The target was a sugar 3,4-ketoisomerase QdtA cupin domain-containing protein from Alphaproteobacteria.

Target sequence: MKKIRKFKLKSYSRFSGKLMPINFDKKFPIKVKRIFFINGKKSKIRGEHAHKKCSQLFIPIHGKMALTIETLNNKKSIILSRSSKTTILVPPKYWCSIKFLEKNSILMVACNKYYDAYDYLESFEEYKEYLRKK

Starting minibinder: MSKSEIYIVHLRSLEDFERLGEILKEIFKDEEIDVELTKEPDSDRWRIDFFDPKGNPVEIKNVTIILVDDDEDGKGPGYKIKKN

Folding the sequences together gives this model.
């Protein structure tokens, strides 16, 4: 399984219209096809699935949330906040959930695949079964 | 009757997507509405869709969102967002 990676967001000068395009050139960690904005309520849990092929870059836009990443053998939680500017790249085959820790939190998730219902593993039992067949 | 707000967002940089996120927060601050942008193949355009927390598509009744082509001011594709 590929490793989870952490990135710091860089501050970019955008004045006079010279911005790095968000079409996510070769320096961006993934080739972005979809972007979600998830508006979370405090203590609400979202996600709770794994992807077979999709990579996800979790980018905190506002507020604070906990990203929990789980496999058959490992479970860890990472706090993401706007102030830390830390982003997390999660490869396929990791079970992810998000708990919002502040009111009006916003999480942006950039995905490298178009929507495909067959790419989702929607229960932890299904996810474990999928991993064991490999 | 109702005042409309128009927000023009040019989606060229991570900063533009962050600004879009802030606008969407204000528009939907009391609602759990997720927003998905899907990049159109071979284009700088993005399709926008709205979902509830369970992933069901939702219709947004009091917001008009207008995709803005870049030919008017040369800044690339974006959205005008109008709240009714």
């Amino acid at each position: 399984m590929k490793k989870i990676r952490k990135f710091k967001l860089k501050s970019y000068s955008r004045f006079s219209g010279k911005l790095m395009p968000i079409n996510f050139d070769k320096k961006f960690p993934i080739k972005v096809k979809r972007i979600f904005f998830i508006n979370g309520k405090k203590s609400k849990i979202r996600g709770e699935h794994a992807h077979k092929k999709c990579s996800q870059l979790f980018i905190p836009i506002h507020g604070k949330m906990a990203l929990t990443i789980e496999t058959l053998n490992n479970k860890k939680s990472i706090i993401l906040s706007r102030s830390s500017k830390t982003t997390i790249l999660v490869p396929p085959k990791y079970w992810c959930s998000i708990k919002f820790l502040e009111k009006n939190s916003i999480l942006m998730v950039a995905c490298n695949k178009y929507y495909d219902a067959y790419d989702y593993l929607e229960s932890f039992e299904e996810y474990k079964e999928y991993l064991r067949k490999k | 009757m109702s005042k409309s707000e128009i927000y023009i967002v040019h989606l060229r940089s991570l900063e533009d997507f962050e600004r879009l996120g802030e606008i969407l927060k204000e528009i939907f601050k009391d609602e759990e509405i997720d927003v998905e942008l899907t990049k159109e193949p071979d284009s700088d355009r993005w399709r926008i869709d709205f979902f509830d927390p369970k992933g069901n598509p939702v219709e947004i009744k009091n917001v008009t969102i207008i995709l803005v082509d870049d030919d008017e001011d040369g800044k690339g594709p974006g959205y005008k967002i109008k709240k009714n």

All structures and outcomes described here were predicted by a model, and none was tested experimentally.

## Variant 1: positions 14 and 15

Changing the binder's leucine 14 to alanine and glutamate 15 to aspartate weakened predicted binding relative to the starting design, the first incumbent. In the binder's first helix, Leu14 had rested against the target's Leu9 and Ile22. Ala14 instead met target Met20 and formed a backbone hydrogen bond with it, while Asp15 gained a salt bridge to target Arg82. These gains may not have repaid the lost hydrophobic packing, though neither substitution was tested alone.

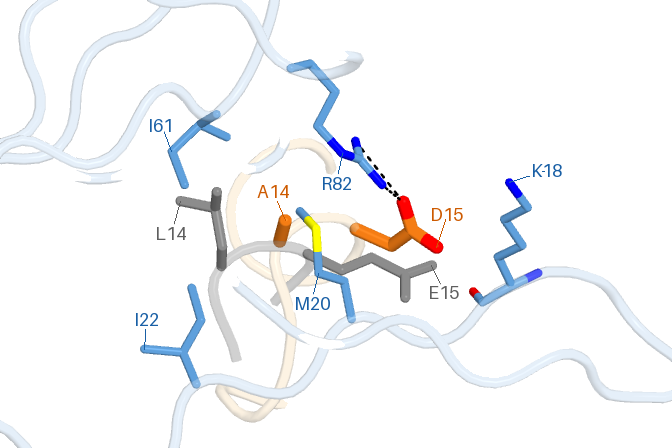
Leucine 14 to alanine and glutamate 15 to aspartate near target Met20, Ile22 and Arg82, with the old binder overlaid on the new pose (old side chains gray, new ones orange, target residues blue). The close-ups each come from a single predicted structure, whose polar contacts are dashed; only those that persist from model to model count as bonds in the text.

## Variant 2: positions 13 and 17

With serine 13 changed to proline and phenylalanine 17 to isoleucine, the design was predicted to bind more weakly. Helical Phe17 had contacted the target's Ile22, Ile35, Phe37 and Met108. In a shifted pose, Ile17 exchanged Ile35 for target Ile61, and Pro13, in the preceding loop, met target Asn23. Either a stiffer loop or the reshaped hydrophobic contact could have been responsible.

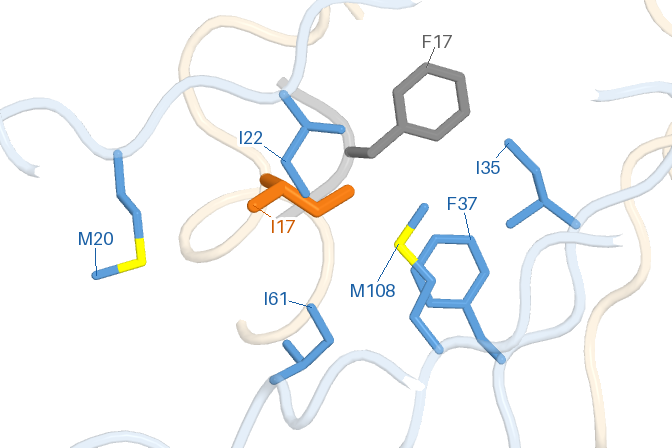
Phenylalanine 17 to isoleucine among target Ile22, Ile35, Phe37, Ile61 and Met108.

## Variant 3: positions 11 and 37

Leucine 11 to serine, together with leucine 37 to alanine, made the design far less likely to bind, by the model. Loop residue Leu11 had only grazed target Ile22, whereas Leu37, in the second strand, had lain against target Phe37 and shared a backbone hydrogen bond with target Ile35. The variant could not be placed reliably. Removing two leucines may have undermined the interface or the binder's own fold.

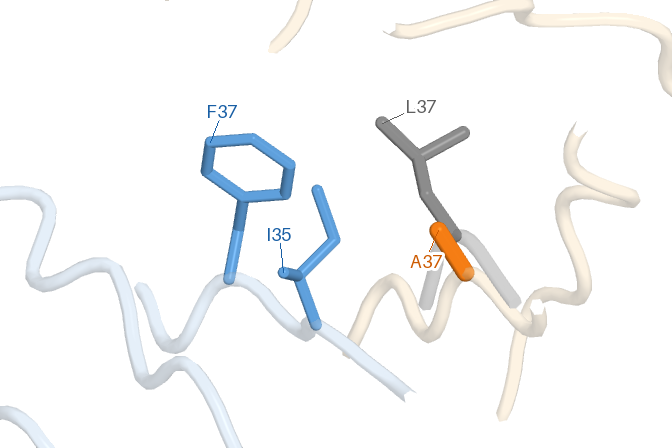
Leucine 37 to alanine beside target Ile35 and Phe37.

## Variant 4: positions 31 and 38

Changing glutamate 31 to aspartate and threonine 38 to tyrosine gave weaker predicted binding. The shorter Asp31 lost a marginal loop contact with target Asn39. On the second strand, Thr38 had touched the target's Arg34 and Tyr114, but Tyr38 retained only Arg34, and the binder's Lys39 stopped packing against target Lys33. The ring may have fitted poorly where a compact side chain had sat.

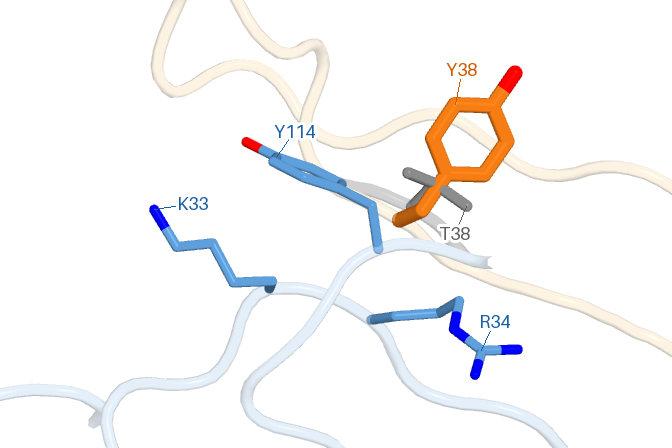
Threonine 38 to tyrosine with target Lys33, Arg34 and Tyr114.

## Variant 5: positions 13 and 46

The pairing of serine 13 to lysine with tryptophan 46 to tyrosine was predicted to bind more weakly. Trp46, on the third strand, had covered the target's hydrophobic Phe24 and Ile35. The binder now adopted a different pose, with Tyr46 forming a backbone hydrogen bond to target Phe37 and Lys13 just reaching target Asn39. The rearrangement could not be assigned to either substitution alone.

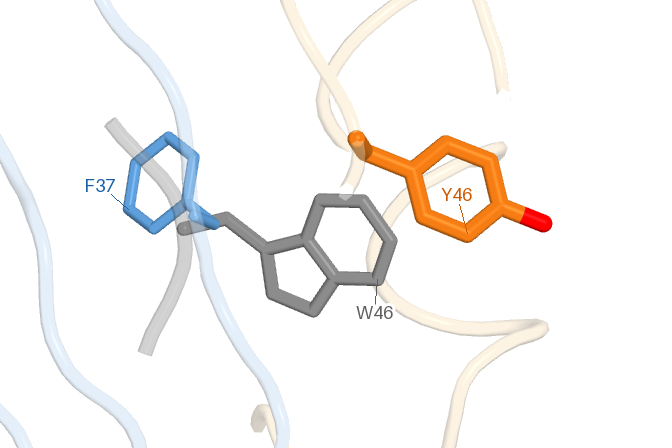
Tryptophan 46 to tyrosine near target Phe37, with the old binder overlaid on the new pose.

## Variant 6: position 33

Changing isoleucine 33 to leucine left predicted binding about the same. This loop residue had brushed the target's Phe37 and Asn39, and as leucine it formed a hydrogen bond to Asn39 involving the backbone. The new bond brought no evident advantage, and the substitution was not kept.

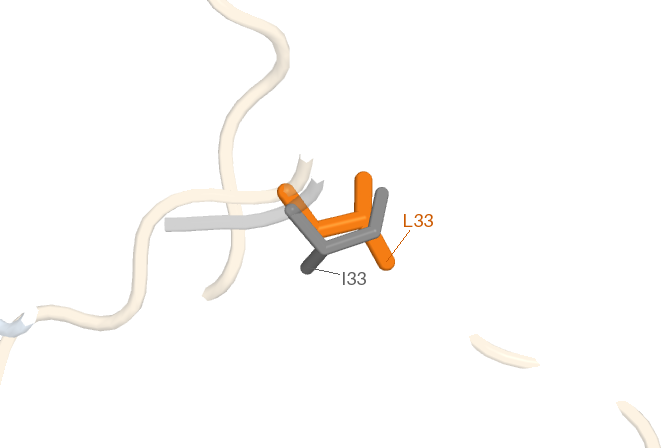
Isoleucine 33 to leucine, with no target residue near enough to draw.

## Variant 7: positions 12 and 14

Arginine 12 to lysine and leucine 14 to lysine together made binding far less likely, by the model. Loop residue Arg12 had only skimmed target residues 20 to 22, while Leu14 had nestled against target Leu9 and Ile22. No dependable pose emerged. A plausible cause was the cost of stripping water from a charged lysine at that hydrophobic site.

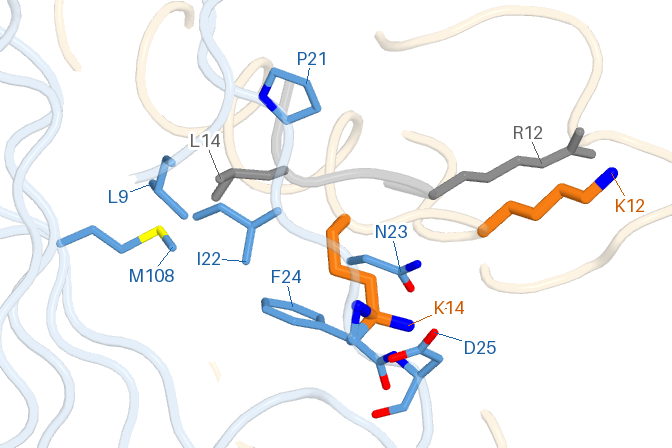
Leucine 14 to lysine and arginine 12 to lysine near target Leu9, Pro21 and Ile22.

## Variant 8: position 29

Lysine 29 to proline made no appreciable difference to predicted binding. The loop lost a faint contact with target Asn104. Elsewhere, the binder's Leu14 gained packing and a backbone hydrogen bond with target Met20, its Glu15 met target Leu19, and its Trp46 left target Phe24. These changes may have offset one another, and the starting design remained the incumbent.

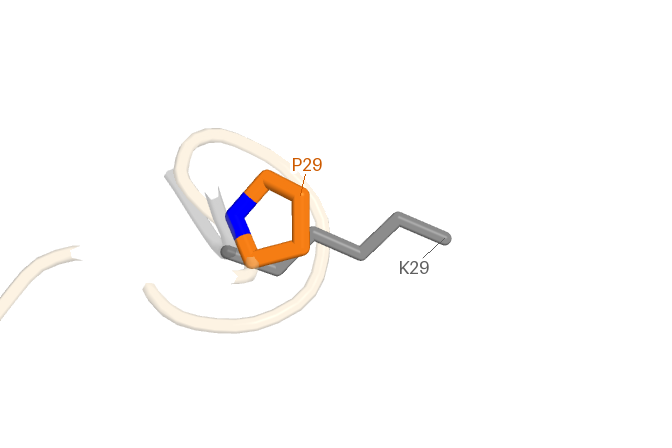
Lysine 29 to proline, with the old binder overlaid on the new pose and no target residue within drawing range.

## Variant 9: positions 8 and 17

A variant combining isoleucine 8 to histidine and phenylalanine 17 to valine was predicted to bind about as tightly as the incumbent, and was not kept. Position 8, on the first strand, made no stable target contact in either form. Val17 preserved all the hydrophobic partners of Phe17, while the binder's Leu11 and Arg12 gained contacts with target Ile22 and Phe15, respectively. An aromatic ring therefore seemed dispensable at position 17, at least in this pairing.

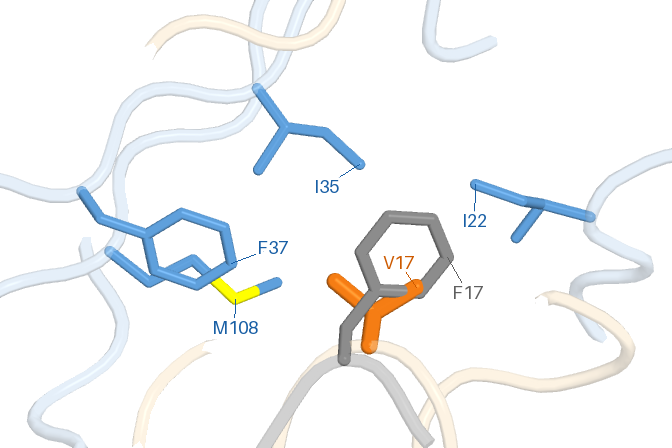
Phenylalanine 17 to valine among target Ile22, Ile35, Phe37 and Met108.

## Variant 10: positions 14 and 29

With leucine 14 changed to methionine and lysine 29 to proline, the design was predicted to bind more tightly. Met14 kept the target's Leu9 and Ile22 and also reached its Met20, Ile59, Ile61 and Arg82, with a backbone hydrogen bond to Met20. The binder's Glu15 gained a salt bridge to the same Arg82.

Pro29 made no lasting target contact and had been neutral alone, so methionine was the likelier cause. The Met20 hydrogen bond had appeared in variants 1 and 8 without a net benefit, suggesting that what mattered was the reach of a long, flexible, nonpolar side chain. Both substitutions were carried forward in the new incumbent.

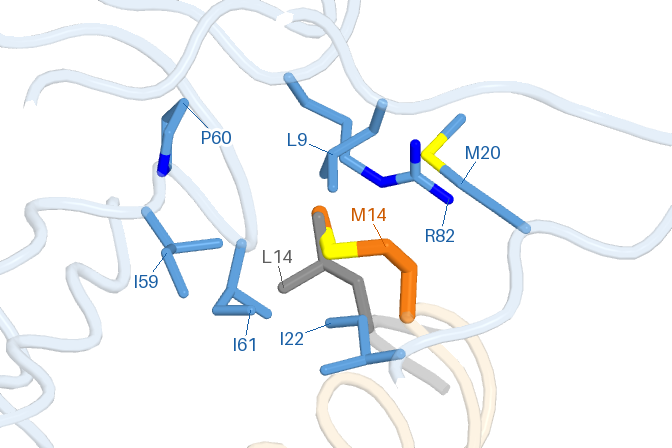
Leucine 14 to methionine among target Leu9, Met20, Ile22, Ile59, Ile61 and Arg82, with the old binder overlaid on the new pose.

## Variant 11: position 30

Changing aspartate 30 to asparagine left the design about as likely to bind, by the model. Asp30 had made a glancing loop contact with target Lys41, which Asn30 did not sustain. Its negative charge apparently contributed little, and the incumbent stood.

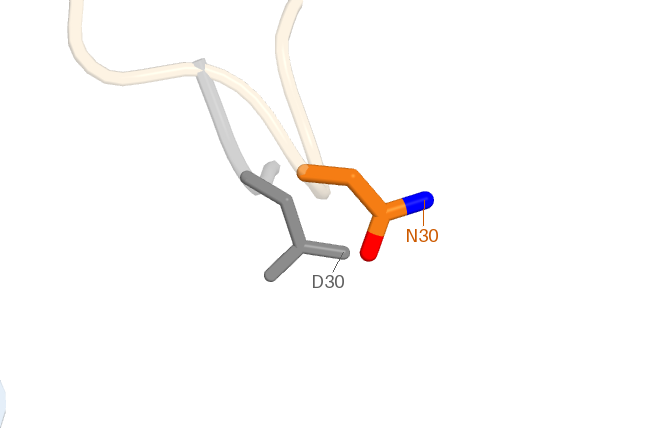
Aspartate 30 to asparagine, with no target residue close enough to show.

## Variant 12: positions 34 and 39

Aspartate 34 to glutamine, combined with lysine 39 to tyrosine, weakened predicted binding. Both lay on the second strand. Neutral Gln34 rested against target Phe36 in place of the salt bridge to target Arg46. Tyr39 kept the backbone hydrogen bonds to target Lys33 and Tyr114 but lost the packing against Lys33. Either loss could have contributed, since preserving backbone bonds does not preserve everything a strand offers.

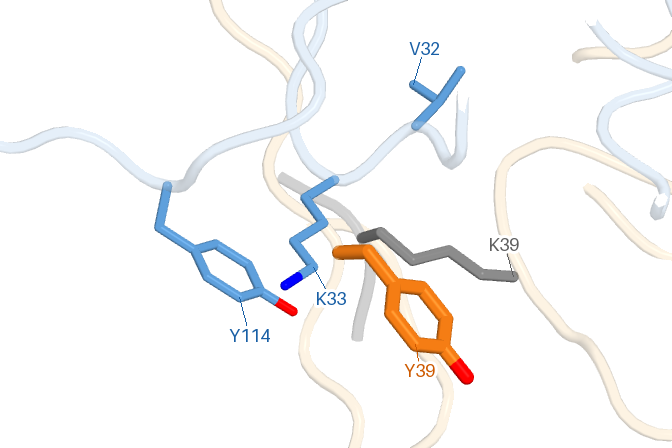
Lysine 39 to tyrosine beside target Val32, Lys33 and Tyr114.

## Variant 13: positions 24 and 37

When leucine 24 was changed to glutamate and leucine 37 to methionine, predicted binding became far weaker. Helical Leu24 had leaned on target Phe37, whereas Glu24 only brushed target Asn39. Met37 retained its packing and backbone hydrogen bond with target Ile35. Placing a carboxylate beside an aromatic surface was thus the more probable fault, although it was not isolated and the binder's Phe17, Lys25 and Trp46 also lost contacts.

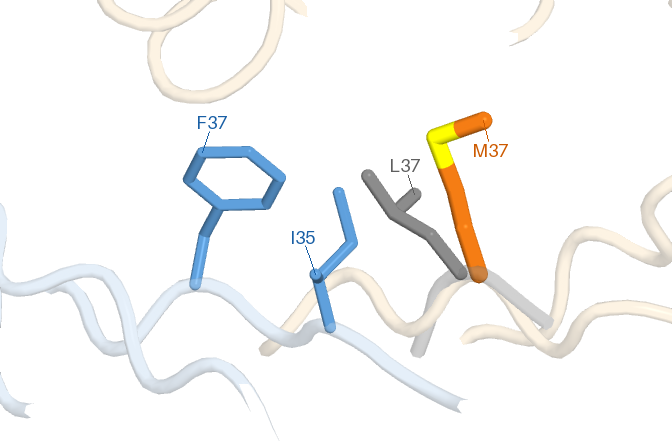
Leucine 37 to methionine beside target Ile35 and Phe37.

## Variant 14: position 13

Serine 13 to threonine gave a design predicted to bind more tightly. In the incumbent, Ser13 had contacted target Leu19, while Thr13 merely grazed target Ile22, so local contacts did not explain the gain. The pose shifted, however: the binder's Met14 left target Met20 and Ile22 and reached Met108, and its Lys25 settled against target His62 and Ile106. The branched threonine may have altered the loop and reseated the adjoining helix. This variant became the incumbent.

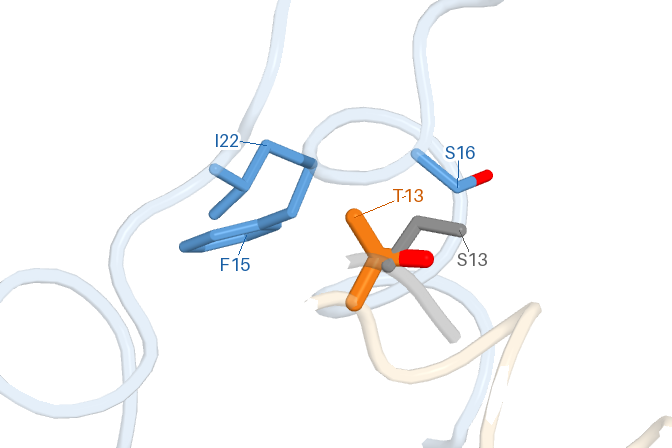
Serine 13 to threonine near target Phe15, Ser16 and Ile22, with the old binder overlaid on the new pose.

## Variant 15: position 22

Changing glutamate 22 to leucine made the design less likely to bind, by the model. Helical Glu22 had scarcely reached the target's Ile61 and His62, whereas Leu22 packed against its His62 and Ile106. Meanwhile, the binder's Met14, Leu24 and Lys25 lost target Met108, Phe37 and His62, respectively, although Met14 regained target Met20. The added hydrophobic contact seemed to come at the expense of others along the helix.

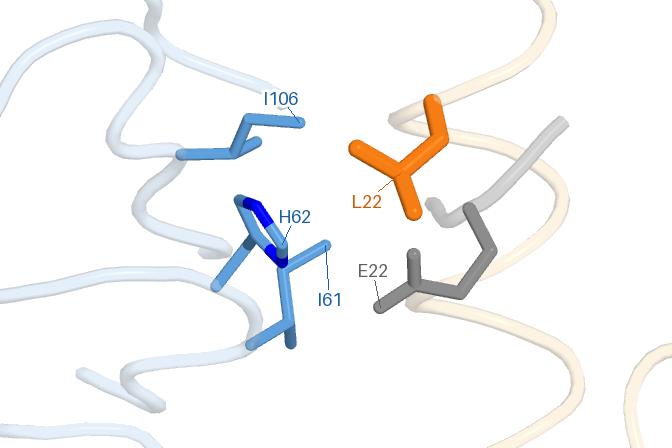
Glutamate 22 to leucine with target Ile61, His62 and Ile106.

## Variant 16: positions 25 and 32

Lysine 25 to tyrosine and glutamate 32 to glycine produced a design predicted to bind far more weakly. As the pose shifted, Tyr25 kept target Ile106 but traded target His62 for Asn39 and Asn104. In the loop, Gly32 lost both the packing against target Lys41 and the salt bridge to target Lys44, and the binder's Phe28 and Glu31 lost backbone hydrogen bonds to target Asn39. A bulkier helix residue, a missing charge and a looser loop could each have contributed.

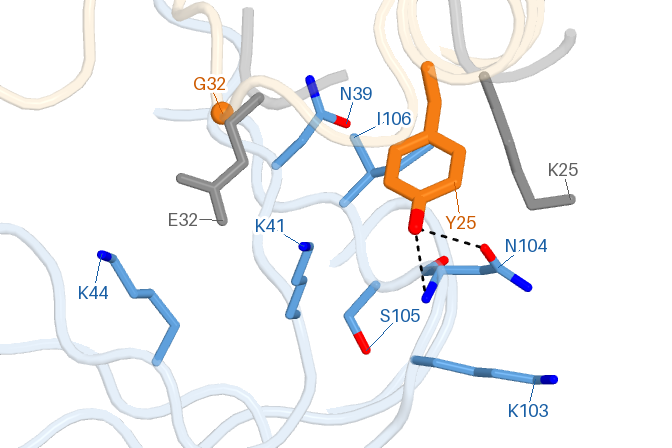
Lysine 25 to tyrosine and glutamate 32 to glycine near target Asn39, Lys41, Lys44, Asn104 and Ile106.

## Variant 17: position 46

With tryptophan 46 changed to phenylalanine, the design was far less likely to bind, by the model. Both rings lay against target Ile35, so the contacts did not account for the drop. The larger indole may have supported the binder's own fold or filled the space more completely.

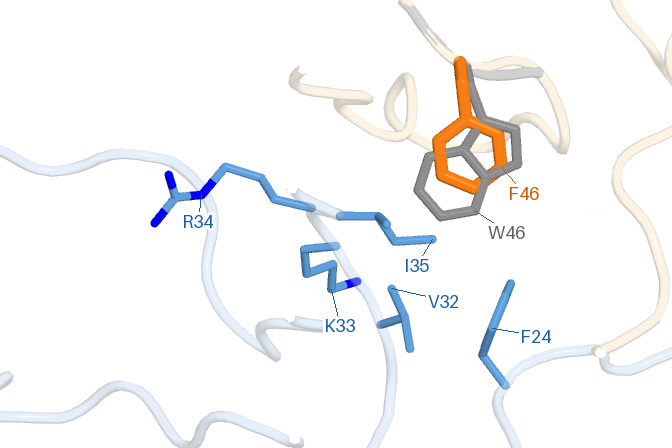
Tryptophan 46 to phenylalanine near target Phe24, Val32 and Ile35.

## Variant 18: position 36

Glutamate 36 to lysine greatly weakened predicted binding. This second-strand residue still touched target Phe36 but lost its salt bridge to target Arg34. The pose shifted, and the binder's Met14, Phe17 and Lys25 lost target Met108, Ile35 and His62, respectively, although other contacts formed. Reversing the charge probably turned attraction to the arginine into repulsion.

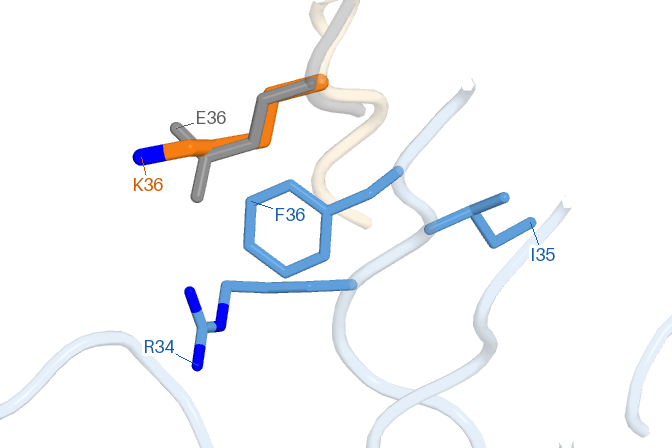
Glutamate 36 to lysine beside target Arg34, Ile35 and Phe36.

## The final design and the target's preferences

The best design was variant 14, which carried serine 13 to threonine, leucine 14 to methionine and lysine 29 to proline. It was predicted to bind far more tightly than the starting design, and its interface was modelled with confidence.

Final sequence: MSKSEIYIVHLRTMEDFERLGEILKEIFPDEEIDVELTKEPDSDRWRIDFFDPKGNPVEIKNVTIILVDDDEDGKGPGYKIKKN

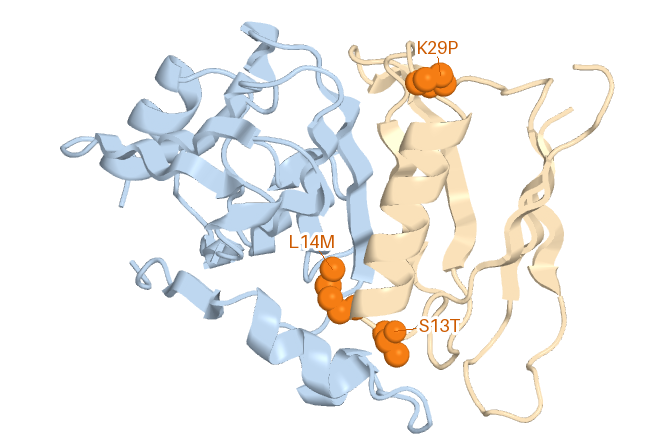
The final complex, with the target pale blue, the binder pale orange and the side chains that differ from the start as orange spheres.

The predictions favored a binder that paired a strand with the target's backbone and laid a helix over its hydrophobic surface. Binder Val35, Leu37 and Lys39 supplied the backbone hydrogen bonds to target Phe37, Ile35 and Lys33. Acidic side chains suited the surrounding basic residues, with binder Glu18, Glu32, Asp34 and Glu36 meeting target Arg82, Lys44, Arg46 and Arg34, respectively. The evidence was clearest for Glu36, which was tested alone.

Along the binder's helix, the model preferred methionine at 14, preceded by threonine at 13, with nonpolar residues at 17 and 24 facing target Phe37 and lysine at 25 against target His62 and Ile106. It also favored tryptophan at binder position 46.

Single substitutions argued against a positive charge at binder position 36, a smaller ring at 46 and leucine at 22. Paired ones argued, less certainly, against charge at 14 or 24, alanine at 14 or 37, tyrosine at 25, 38 or 39, and removal of the acids at 32 and 34.